# A helical minibinder against a CBS domain-containing protein

The target is a CBS domain-containing protein. Its binding site spans helices and adjoining loops, with a hydrophobic patch bordered by acidic and basic side chains.

Target sequence: MKVSDAMTSQVSVARPTDSIRKVAETMAKVDSGVVPVVDDGKVVGLVTDRDIVLRVVAEGRSFDSAVSEVMSDGEVLSVKEDDVLADATAKMANNQVRRLVVLNDAGNLTGILSLGDVAKDYGAKQVGKTLEEISQEPGEAAH

Starting minibinder, 82 residues: LSEEYRRLAVEEARRLARLLVEARREGARRIFGGSALEEEARRRIRELLREWRRRAEEEGEADEVLSELARAIIREFVRLMQ

Here is the predicted structure of the unmutated complex.
């Protein structure tokens, strides 16, 4: 099985200059906990529901501020459409993340792979192992 | 984590979001008083999320609840700031 067989390919994205308000509206409309931030066809960050609450609401930032001010710092972890799904699942566990962005060969975003997507195709046994590893090691997975 | 406890936490998150929106509206209409109320509402939201973050570090199942709280807060903001 490939990543492209399990991934979510209908992904709403934001630009770095989009307002936090616009991103929050997107999350509510599509019932998604994550919005990739794309600049010039490249993924430059992720914004999660947790980021908005902790970095905007709790800190008193304006919802009119740019999403780039609150998106996740650091490298956005990725896989390719043709990667083996089991290897992508192991990458989530090894890096303590619940999501990976999916890129094509040109480096452009084509989807998001989540633990929920893996559970649909692998079943509870494989997801249970991955979730156990994420939950027992502190880090980004705890967010 | 009981299902009832999760529901109560989500309802509290919704109440705090409504409180914060109202406090912001009061601040926009008034010079003082509304700002203090807004700061109090933000503090209570921060405390709620910190509590559930601590739980998630000890009980991984609480991490899903933390995401539910965050999305409930966002949904209330989107609904009320229209």
């Amino acid at each position: 099985m490939k990543v492209s067989d399990a991934m979510t390919s209908q992904v709403s994205v934001a630009r770095p200059t989009d307002s936090i308000r616009k991103v929050a509206e997107t999350m509510a409309k599509v019932d998604s906990g994550v919005v990739p931030v794309v600049d010039d066809g490249k993924v430059v960050g992720l914004v999660t529901d947790r980021d908005i609450v902790l970095r905007v609401v709790a800190e008193g930032r304006s919802f009119d501020s740019a999403v780039s001010e609150v998106m996740s710092d650091g490298e956005v972890l990725s896989v390719k459409e043709d990667d083996v799904l089991a290897d992508a699942t192991a990458k989530m566990a090894n890096n303590q993340v619940r999501r990976l962005v999916v890129l094509n060969d040109a480096g452009n975003l084509t989807g998001i792979l989540s633990l929920g997507d893996v559970a649909k195709d692998y079943g509870a046994k494989q997801v249970g192992k991955t979730l156990e590893e994420i939950s027992q090691e502190p880090g980004e997975a705890a967010h | 984590l009981s299902e009832e406890y999760r529901r109560l936490a989500v309802e509290e998150a919704r109440r705090l979001a409504r409180l914060l929106v109202e406090a912001r509206r009061e601040g926009a209409r008034r010079i003082f008083g509304g700002s203090a109320l807004e700061e109090e509402a933000r503090r209570r939201i921060r405390e709620l999320l910190r509590e559930w973050r601590r739980r998630a570090e000890e009980e991984g199942e609480a991490d899903e609840v933390l995401s539910e709280l965050a999305r409930a807060i966002i949904r209330e903001f989107v609904r009320l700031m229209q």

All structures here, and all verdicts on binding, come from computation rather than experiment.

Helix 3 of the starting binder lies across target Ala24, Ile52, Val53, Val57 and Phe63, and also meets the charged Asp31, Asp49, Arg50 and Arg98. Helix 2 covers the neighbouring surface toward target Gly60. Mutations always refer to the binder, and each variant is built on and compared with the baseline, the best design up to that point.

## The basic edge and the adjoining patch

The first variant combines Arg53Glu in helix 2 with Asp63Glu in helix 3. Binder Arg53 only grazes target Leu54, while Asp63 forms salt bridges with target Arg50 and Arg98. The pair is predicted to be advantageous and enters the baseline. Glu63 keeps those bridges and rests against Arg98, though a backbone hydrogen bond to Arg50 is lost. Glu53 lies near Arg50, so the charge reversal may better suit this basic edge.

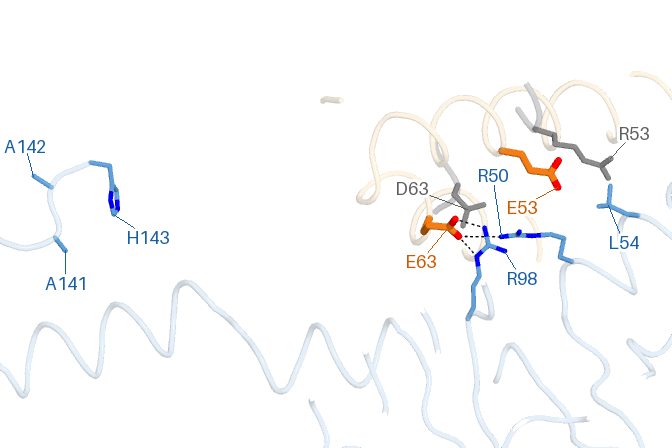
Asp63Glu and Arg53Glu near target Arg50, Leu54 and Arg98, with old side chains gray, new ones orange and target residues blue. The close-ups each come from a single predicted structure, whose polar contacts are dashed; the text counts only contacts that most of the models share.

Leu20Phe alters a helix 1 contact with target Val57, and Ala70Glu replaces a helix 3 residue lying against target Asp49 and Arg50. Together they are predicted to be damaging. Phe20 reaches target Val56 and Phe63. Glu70 forms a salt bridge with Arg50 but sits close to Asp49, where repulsion may outweigh the gain.

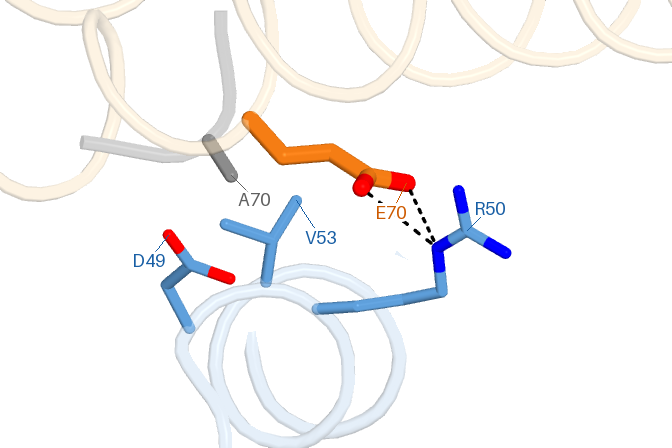
Ala70Glu beside target Asp49, Arg50 and Val53.

Glu63Trp and Phe77Trp change both ends of the helix 3 contact face, where Glu63 pairs with the target arginines and Phe77 covers target Val57 and Phe63. The predicted effect is damaging. Trp63 still touches the arginines but cannot form salt bridges, and Trp77 trades Val57 for target Arg21. Either loss could be responsible.

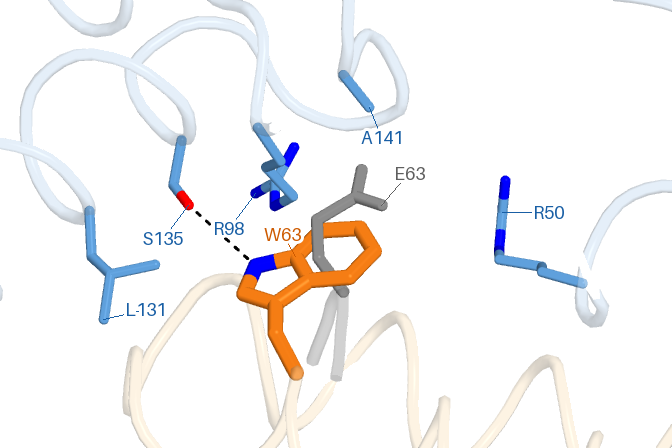
Glu63Trp with target Arg50, Arg98 and Leu131.

## The centre of helix 3 and its flanks

Arg71Lys is paired with Ile74Asn. Binder Arg71 forms salt bridges with target Asp31 and Asp49, and Ile74 sits among target Ala24, Asp49, Ile52 and Val53. This variant is predicted to be severely damaging, and no reliable binding arrangement emerges. Burying a polar amide in a largely hydrophobic pocket is a plausible cost, although lysine may contribute too.

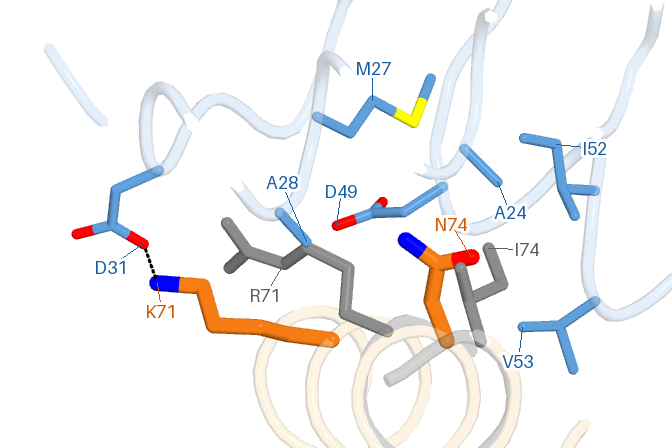
Ile74Asn and Arg71Lys among target Ala24, Asp31, Asp49, Ile52 and Val53.

Ile73Tyr replaces a residue resting on target Val53, and Met81His one that just reaches target Arg21. The prediction is again strongly damaging, with the binder's placement uncertain. Tyrosine may be too bulky beside Val53, but there are no dependable contacts to confirm this.

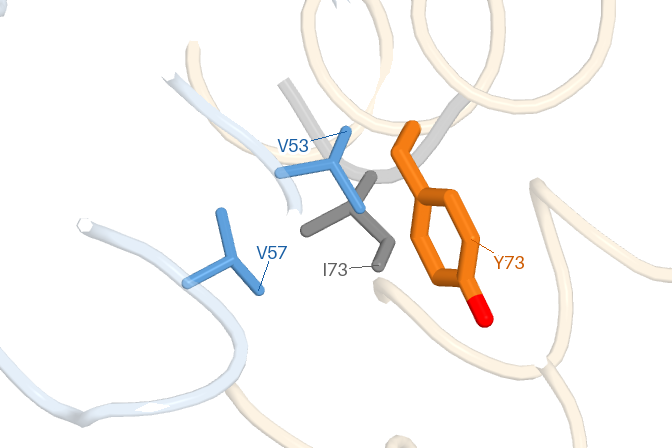
Ile73Tyr next to target Val53 and Val57.

Ala70Gly and Val78Ile alter residues that meet target Asp49 and Arg50, and target Ala24 and Glu25, respectively. They are predicted to be highly damaging, leaving no trustworthy model of the complex. Glycine may destabilize helix 3 while removing a contact, or the longer isoleucine may crowd the target.

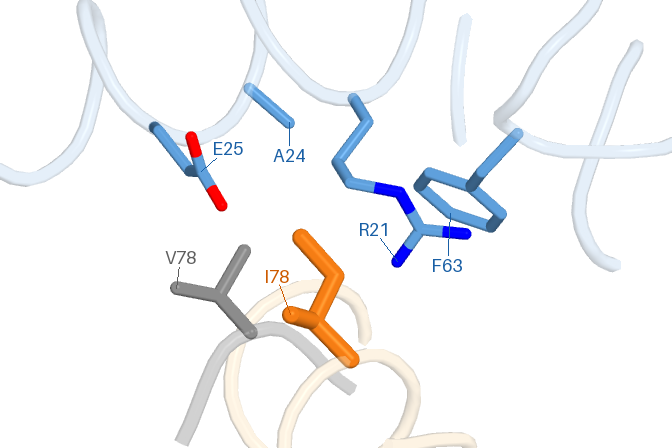
Val78Ile with target Arg21, Ala24, Glu25 and Phe63.

Leu20Phe returns alongside Arg71Glu, changing the leucine on target Val57 and the arginine that engages target Asp31 and Asp49. The combination is predicted to be damaging. Phe20 only brushes target Phe63, and Glu71 places a negative charge near Asp31, probably turning attraction into repulsion.

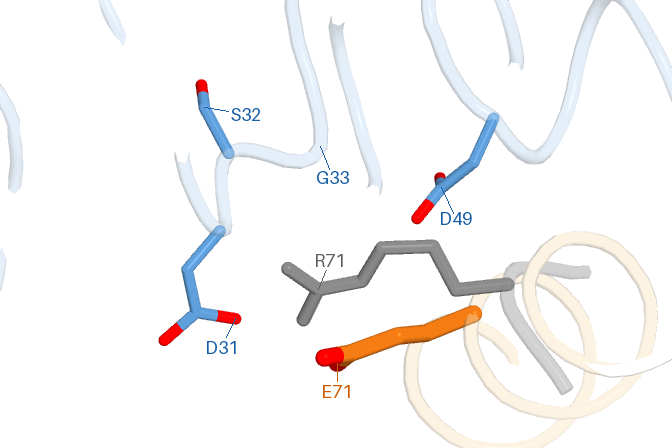
Arg71Glu beside target Asp31, Ser32, Gly33 and Asp49.

Ile45Met changes a helix 2 residue in light contact with target Val53 and Val57, while Ile74Met changes the occupant of the pocket around target Ile52. The modelled outcome is damaging. Met45 settles against Val57 and Met74 retains the pocket contacts, although binder Arg71 fits less closely against target Asp49. The contacts explain little here; ordering flexible methionines may carry a cost.

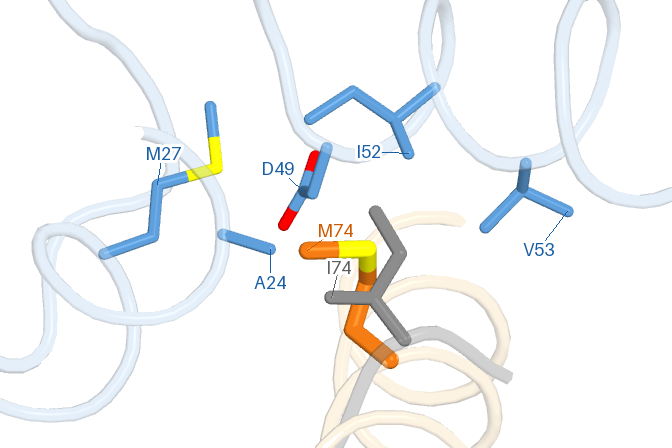
Ile74Met among target Ala24, Met27, Asp49, Ile52 and Val53.

Arg42Glu and Ile74Glu replace the helix 2 arginine lying along target Ala58 and Glu59 and the same pocket isoleucine. Their effect is predicted to be severely damaging, and the binder cannot be placed with confidence. Glu74 would probably bury a charge near target Asp49, and Glu42 could be repelled by Glu59.

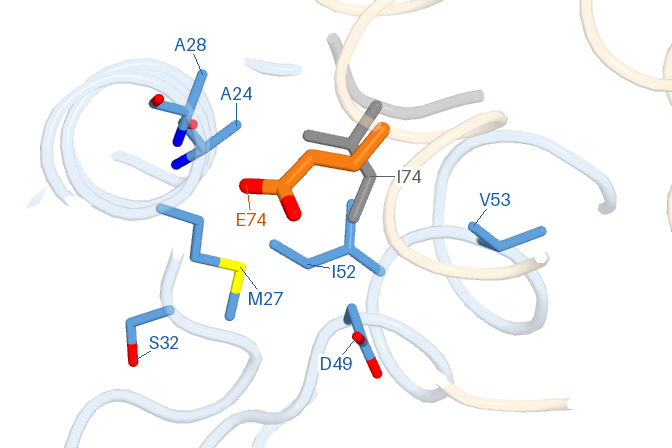
Ile74Glu, with the variant overlaid on the earlier design's pose, near target Ala24, Asp49, Ile52 and Val53.

Glu63Arg, Ile74Leu and Arg75Val are introduced together. In the baseline, Glu63 pairs with target Arg50 and Arg98, Ile74 fills the pocket, and Arg75 touches target Ala28 and pairs with Asp31. The set is predicted to be damaging, and the binder shifts. Arg63 has no lasting partner, Leu74 exchanges target Val53 for Met27, and Val75 keeps only Ala28. Lost charge pairing is a likely contributor.

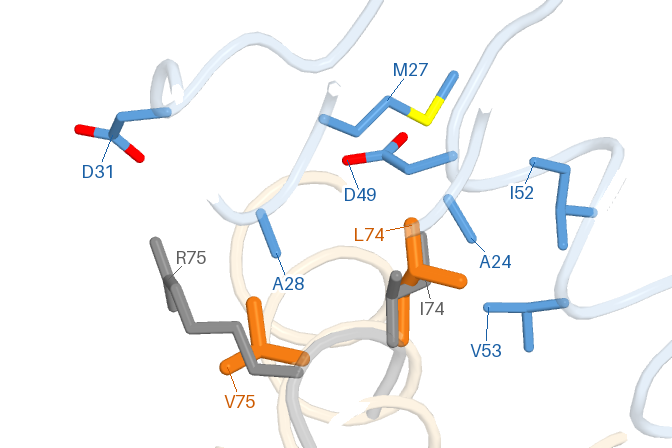
Ile74Leu and Arg75Val with target Met27, Ala28, Asp31, Ile52 and Val53.

## The surface around target Asp49 and Arg50

Leu66Met, Ser67Ala and Ala70Phe cluster on helix 3. Leu66 lies against target Arg50, Ser67 grazes target Asp49, and Ala70 meets both. This variant is predicted to be damaging. Phe70 adds target Val53, but Met66 and Ala67 make no persistent contact, and binder Arg71 loses its salt bridge with Asp49. These losses may outweigh what the ring adds.

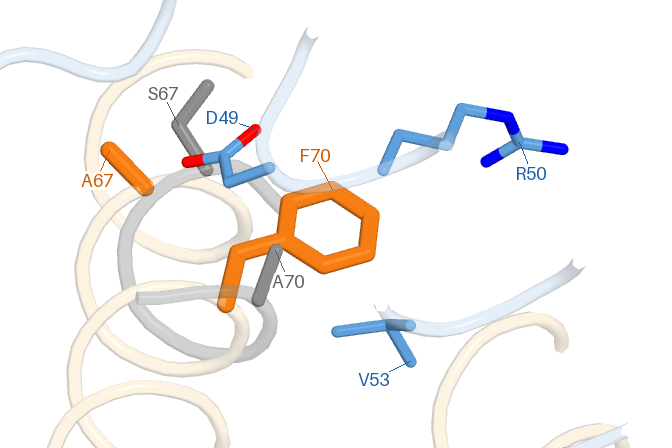
Ala70Phe and Ser67Ala beside target Asp49, Arg50 and Val53.

Glu53Gln, Glu63Arg and Ala70Lys replace the glutamate near target Arg50 and Leu54, the glutamate paired with the target arginines, and the alanine over target Asp49 and Arg50. A damaging effect is predicted. Gln53 loses contact, Lys70 keeps alanine's neighbours, and Arg63 sits near the like charge of target Arg98. A more positive binder surface probably suits this edge poorly.

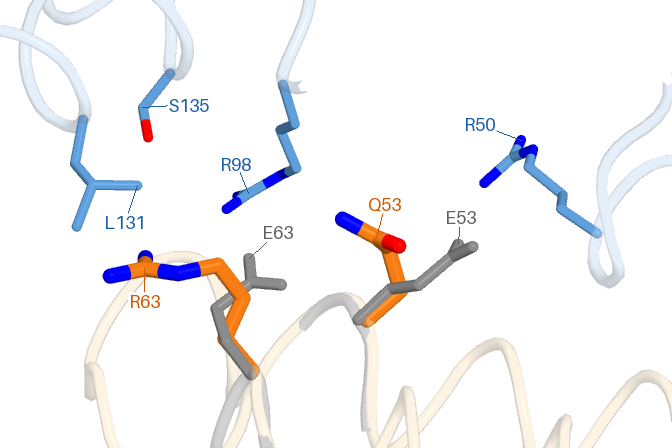
Glu63Arg and Glu53Gln near target Arg50 and Arg98, with the old binder overlaid on the new pose.

Arg24Tyr changes a helix 1 residue that skims target Gly60 and Arg61, and Arg71Pro changes the partner of target Asp31 and Asp49. The pair is predicted to be very damaging, with no well-defined complex. Proline cannot form the salt bridges and lacks the backbone hydrogen-bond donor a helix uses, so it may also distort helix 3.

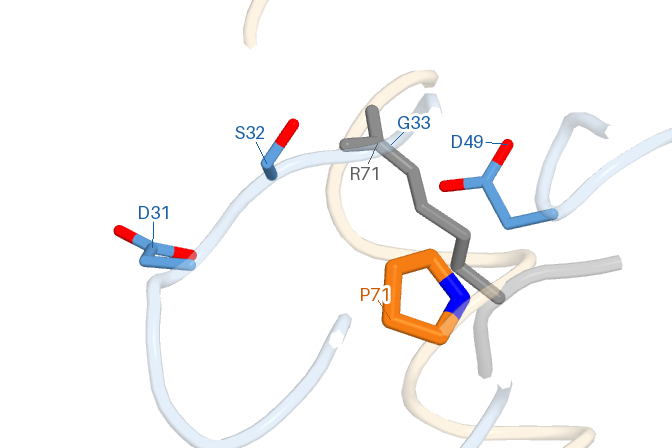
Arg71Pro with target Asp31, Ser32, Gly33 and Asp49.

Ala70Phe now accompanies Glu68Leu and Phe77Ile. Glu68 has no regular target contact, Ala70 meets target Asp49 and Arg50, and Phe77 covers target Val57 and Phe63. The combination is predicted to be advantageous, and all three mutations are carried forward. Leu68 stays off the target and Ile77 preserves its predecessor's contacts. Phe70 extends onto target Val53 and Leu54, apparently taking over from binder Leu49. That coverage may help, but the earlier Phe70 variant suggests that any benefit depends on the accompanying mutations.

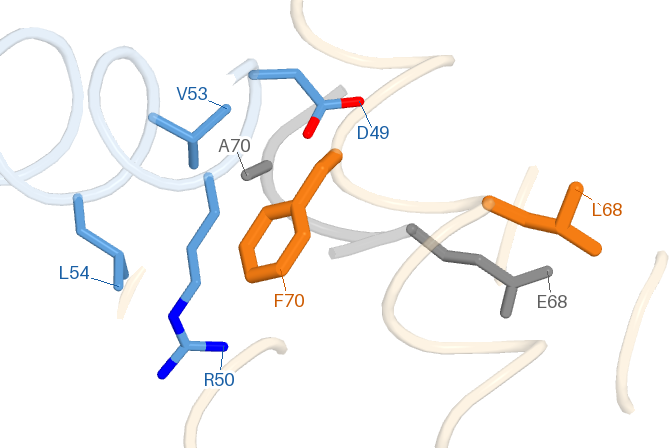
Ala70Phe and Glu68Leu, shown with target Asp49, Arg50, Val53 and Leu54.

Leu49Tyr, Arg71Lys and Ile74Leu are made on this baseline. Binder Leu49 now only brushes target Val53 and Leu54, Arg71 engages target Asp31 and Ser32, and Ile74 occupies its pocket. The result is predicted to be strongly damaging. Tyr49 meets target Arg50 and Leu54, and Lys71 keeps the Asp31 bridge but not Ser32. Leu74 again swaps target Val53 for Met27, and binder Ile77 loses target Phe63. Helix 3 may seat less well, although no single mutation is isolated.

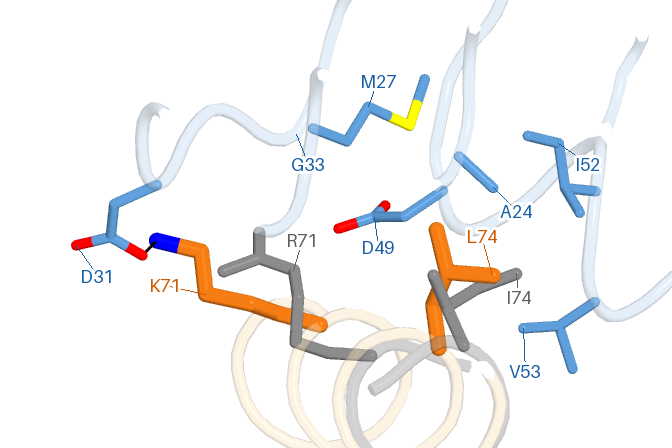
Ile74Leu and Arg71Lys among target Met27, Asp31, Asp49, Ile52 and Val53.

## The periphery of the interface

Tyr5Glu in helix 1 and Phe32Glu in a loop replace aromatic residues with no sustained target contact. They are predicted to be advantageous and join the baseline. Neither glutamate engages the target, and although binder Arg42 gains contact with target Glu59, the contacts do not explain the result. An effect on the binder's fold or overall charge is possible.

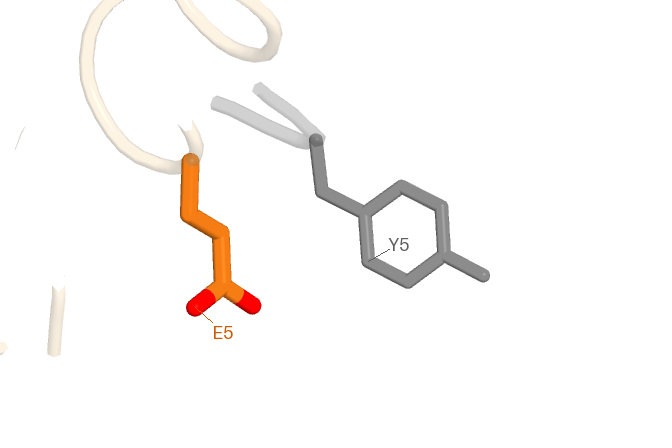
Tyr5Glu, with no target residue near enough to be drawn.

Leu66Met and Met81Lys replace a leucine that now just reaches target Arg50 and a methionine that now rests on target Arg21 and Phe63. The predicted effect is advantageous, and both are retained. Neither new side chain holds a target contact, but binder Arg71 gains a hydrogen bond to the backbone of target Asp31 and fits against Ser32 and Asp49. The benefit may therefore be indirect.

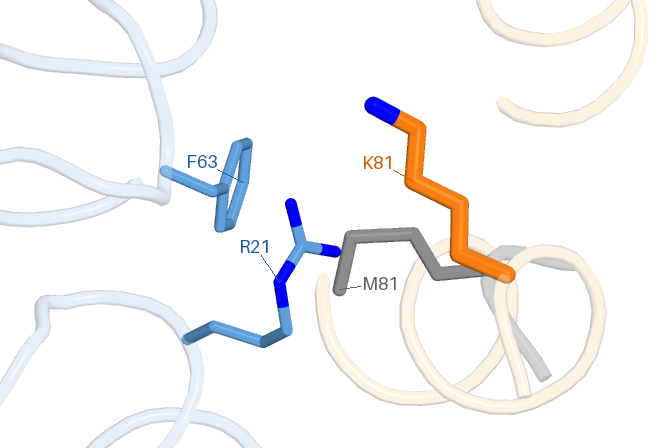
Met81Lys near target Arg21 and Phe63.

## The interface as a whole

This last variant is the best overall, and its predicted binding is far better than that of the starting design, with a confidently modelled interface. It carries Tyr5Glu, Phe32Glu, Arg53Glu, Asp63Glu, Leu66Met, Glu68Leu, Ala70Phe, Phe77Ile and Met81Lys.

Final sequence: LSEEERRLAVEEARRLARLLVEARREGARRIEGGSALEEEARRRIRELLREWERRAEEEGEAEEVMSLLFRAIIREIVRLKQ

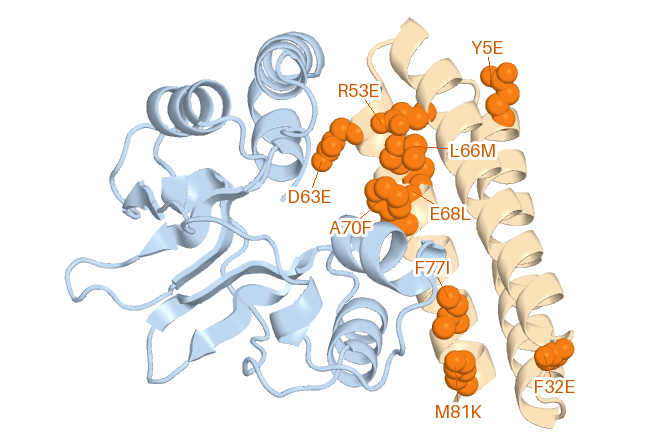
The whole final complex, with the target pale blue, the binder pale orange and side chains that differ from the start as orange spheres.

The predictions favor a binder that presents a hydrophobic stripe along helix 3. Phe70 spans target Asp49, Arg50, Val53 and Leu54; Ile73 rests on target Val53; Ile74 fills the pocket between target Ala24 and Ile52; Ile77 covers target Val57 and Phe63; and Val78 meets target Ala24 and Glu25. Shape appears to matter at binder position 74, since even variants carrying leucine or methionine there fare worse.

Around this stripe, the predictions favor complementary polar groups: Arg71 and Arg75 toward target Asp31, Ser67 hydrogen-bonded to target Asp49, and acidic residues at binder positions 53 and 63 near target Arg50 and Arg98. On helix 2, Arg42 and Arg46 hold the rim around target Ala58.

Because every variant changes several residues, these preferences remain inferences. The predictions disfavor variants with a polar or charged residue at binder position 74, a charge at 70, a basic residue at 63, any tested replacement of Arg71, large aromatics such as tyrosine at 73 or tryptophan at 63 and 77, or glycine or proline within helix 3.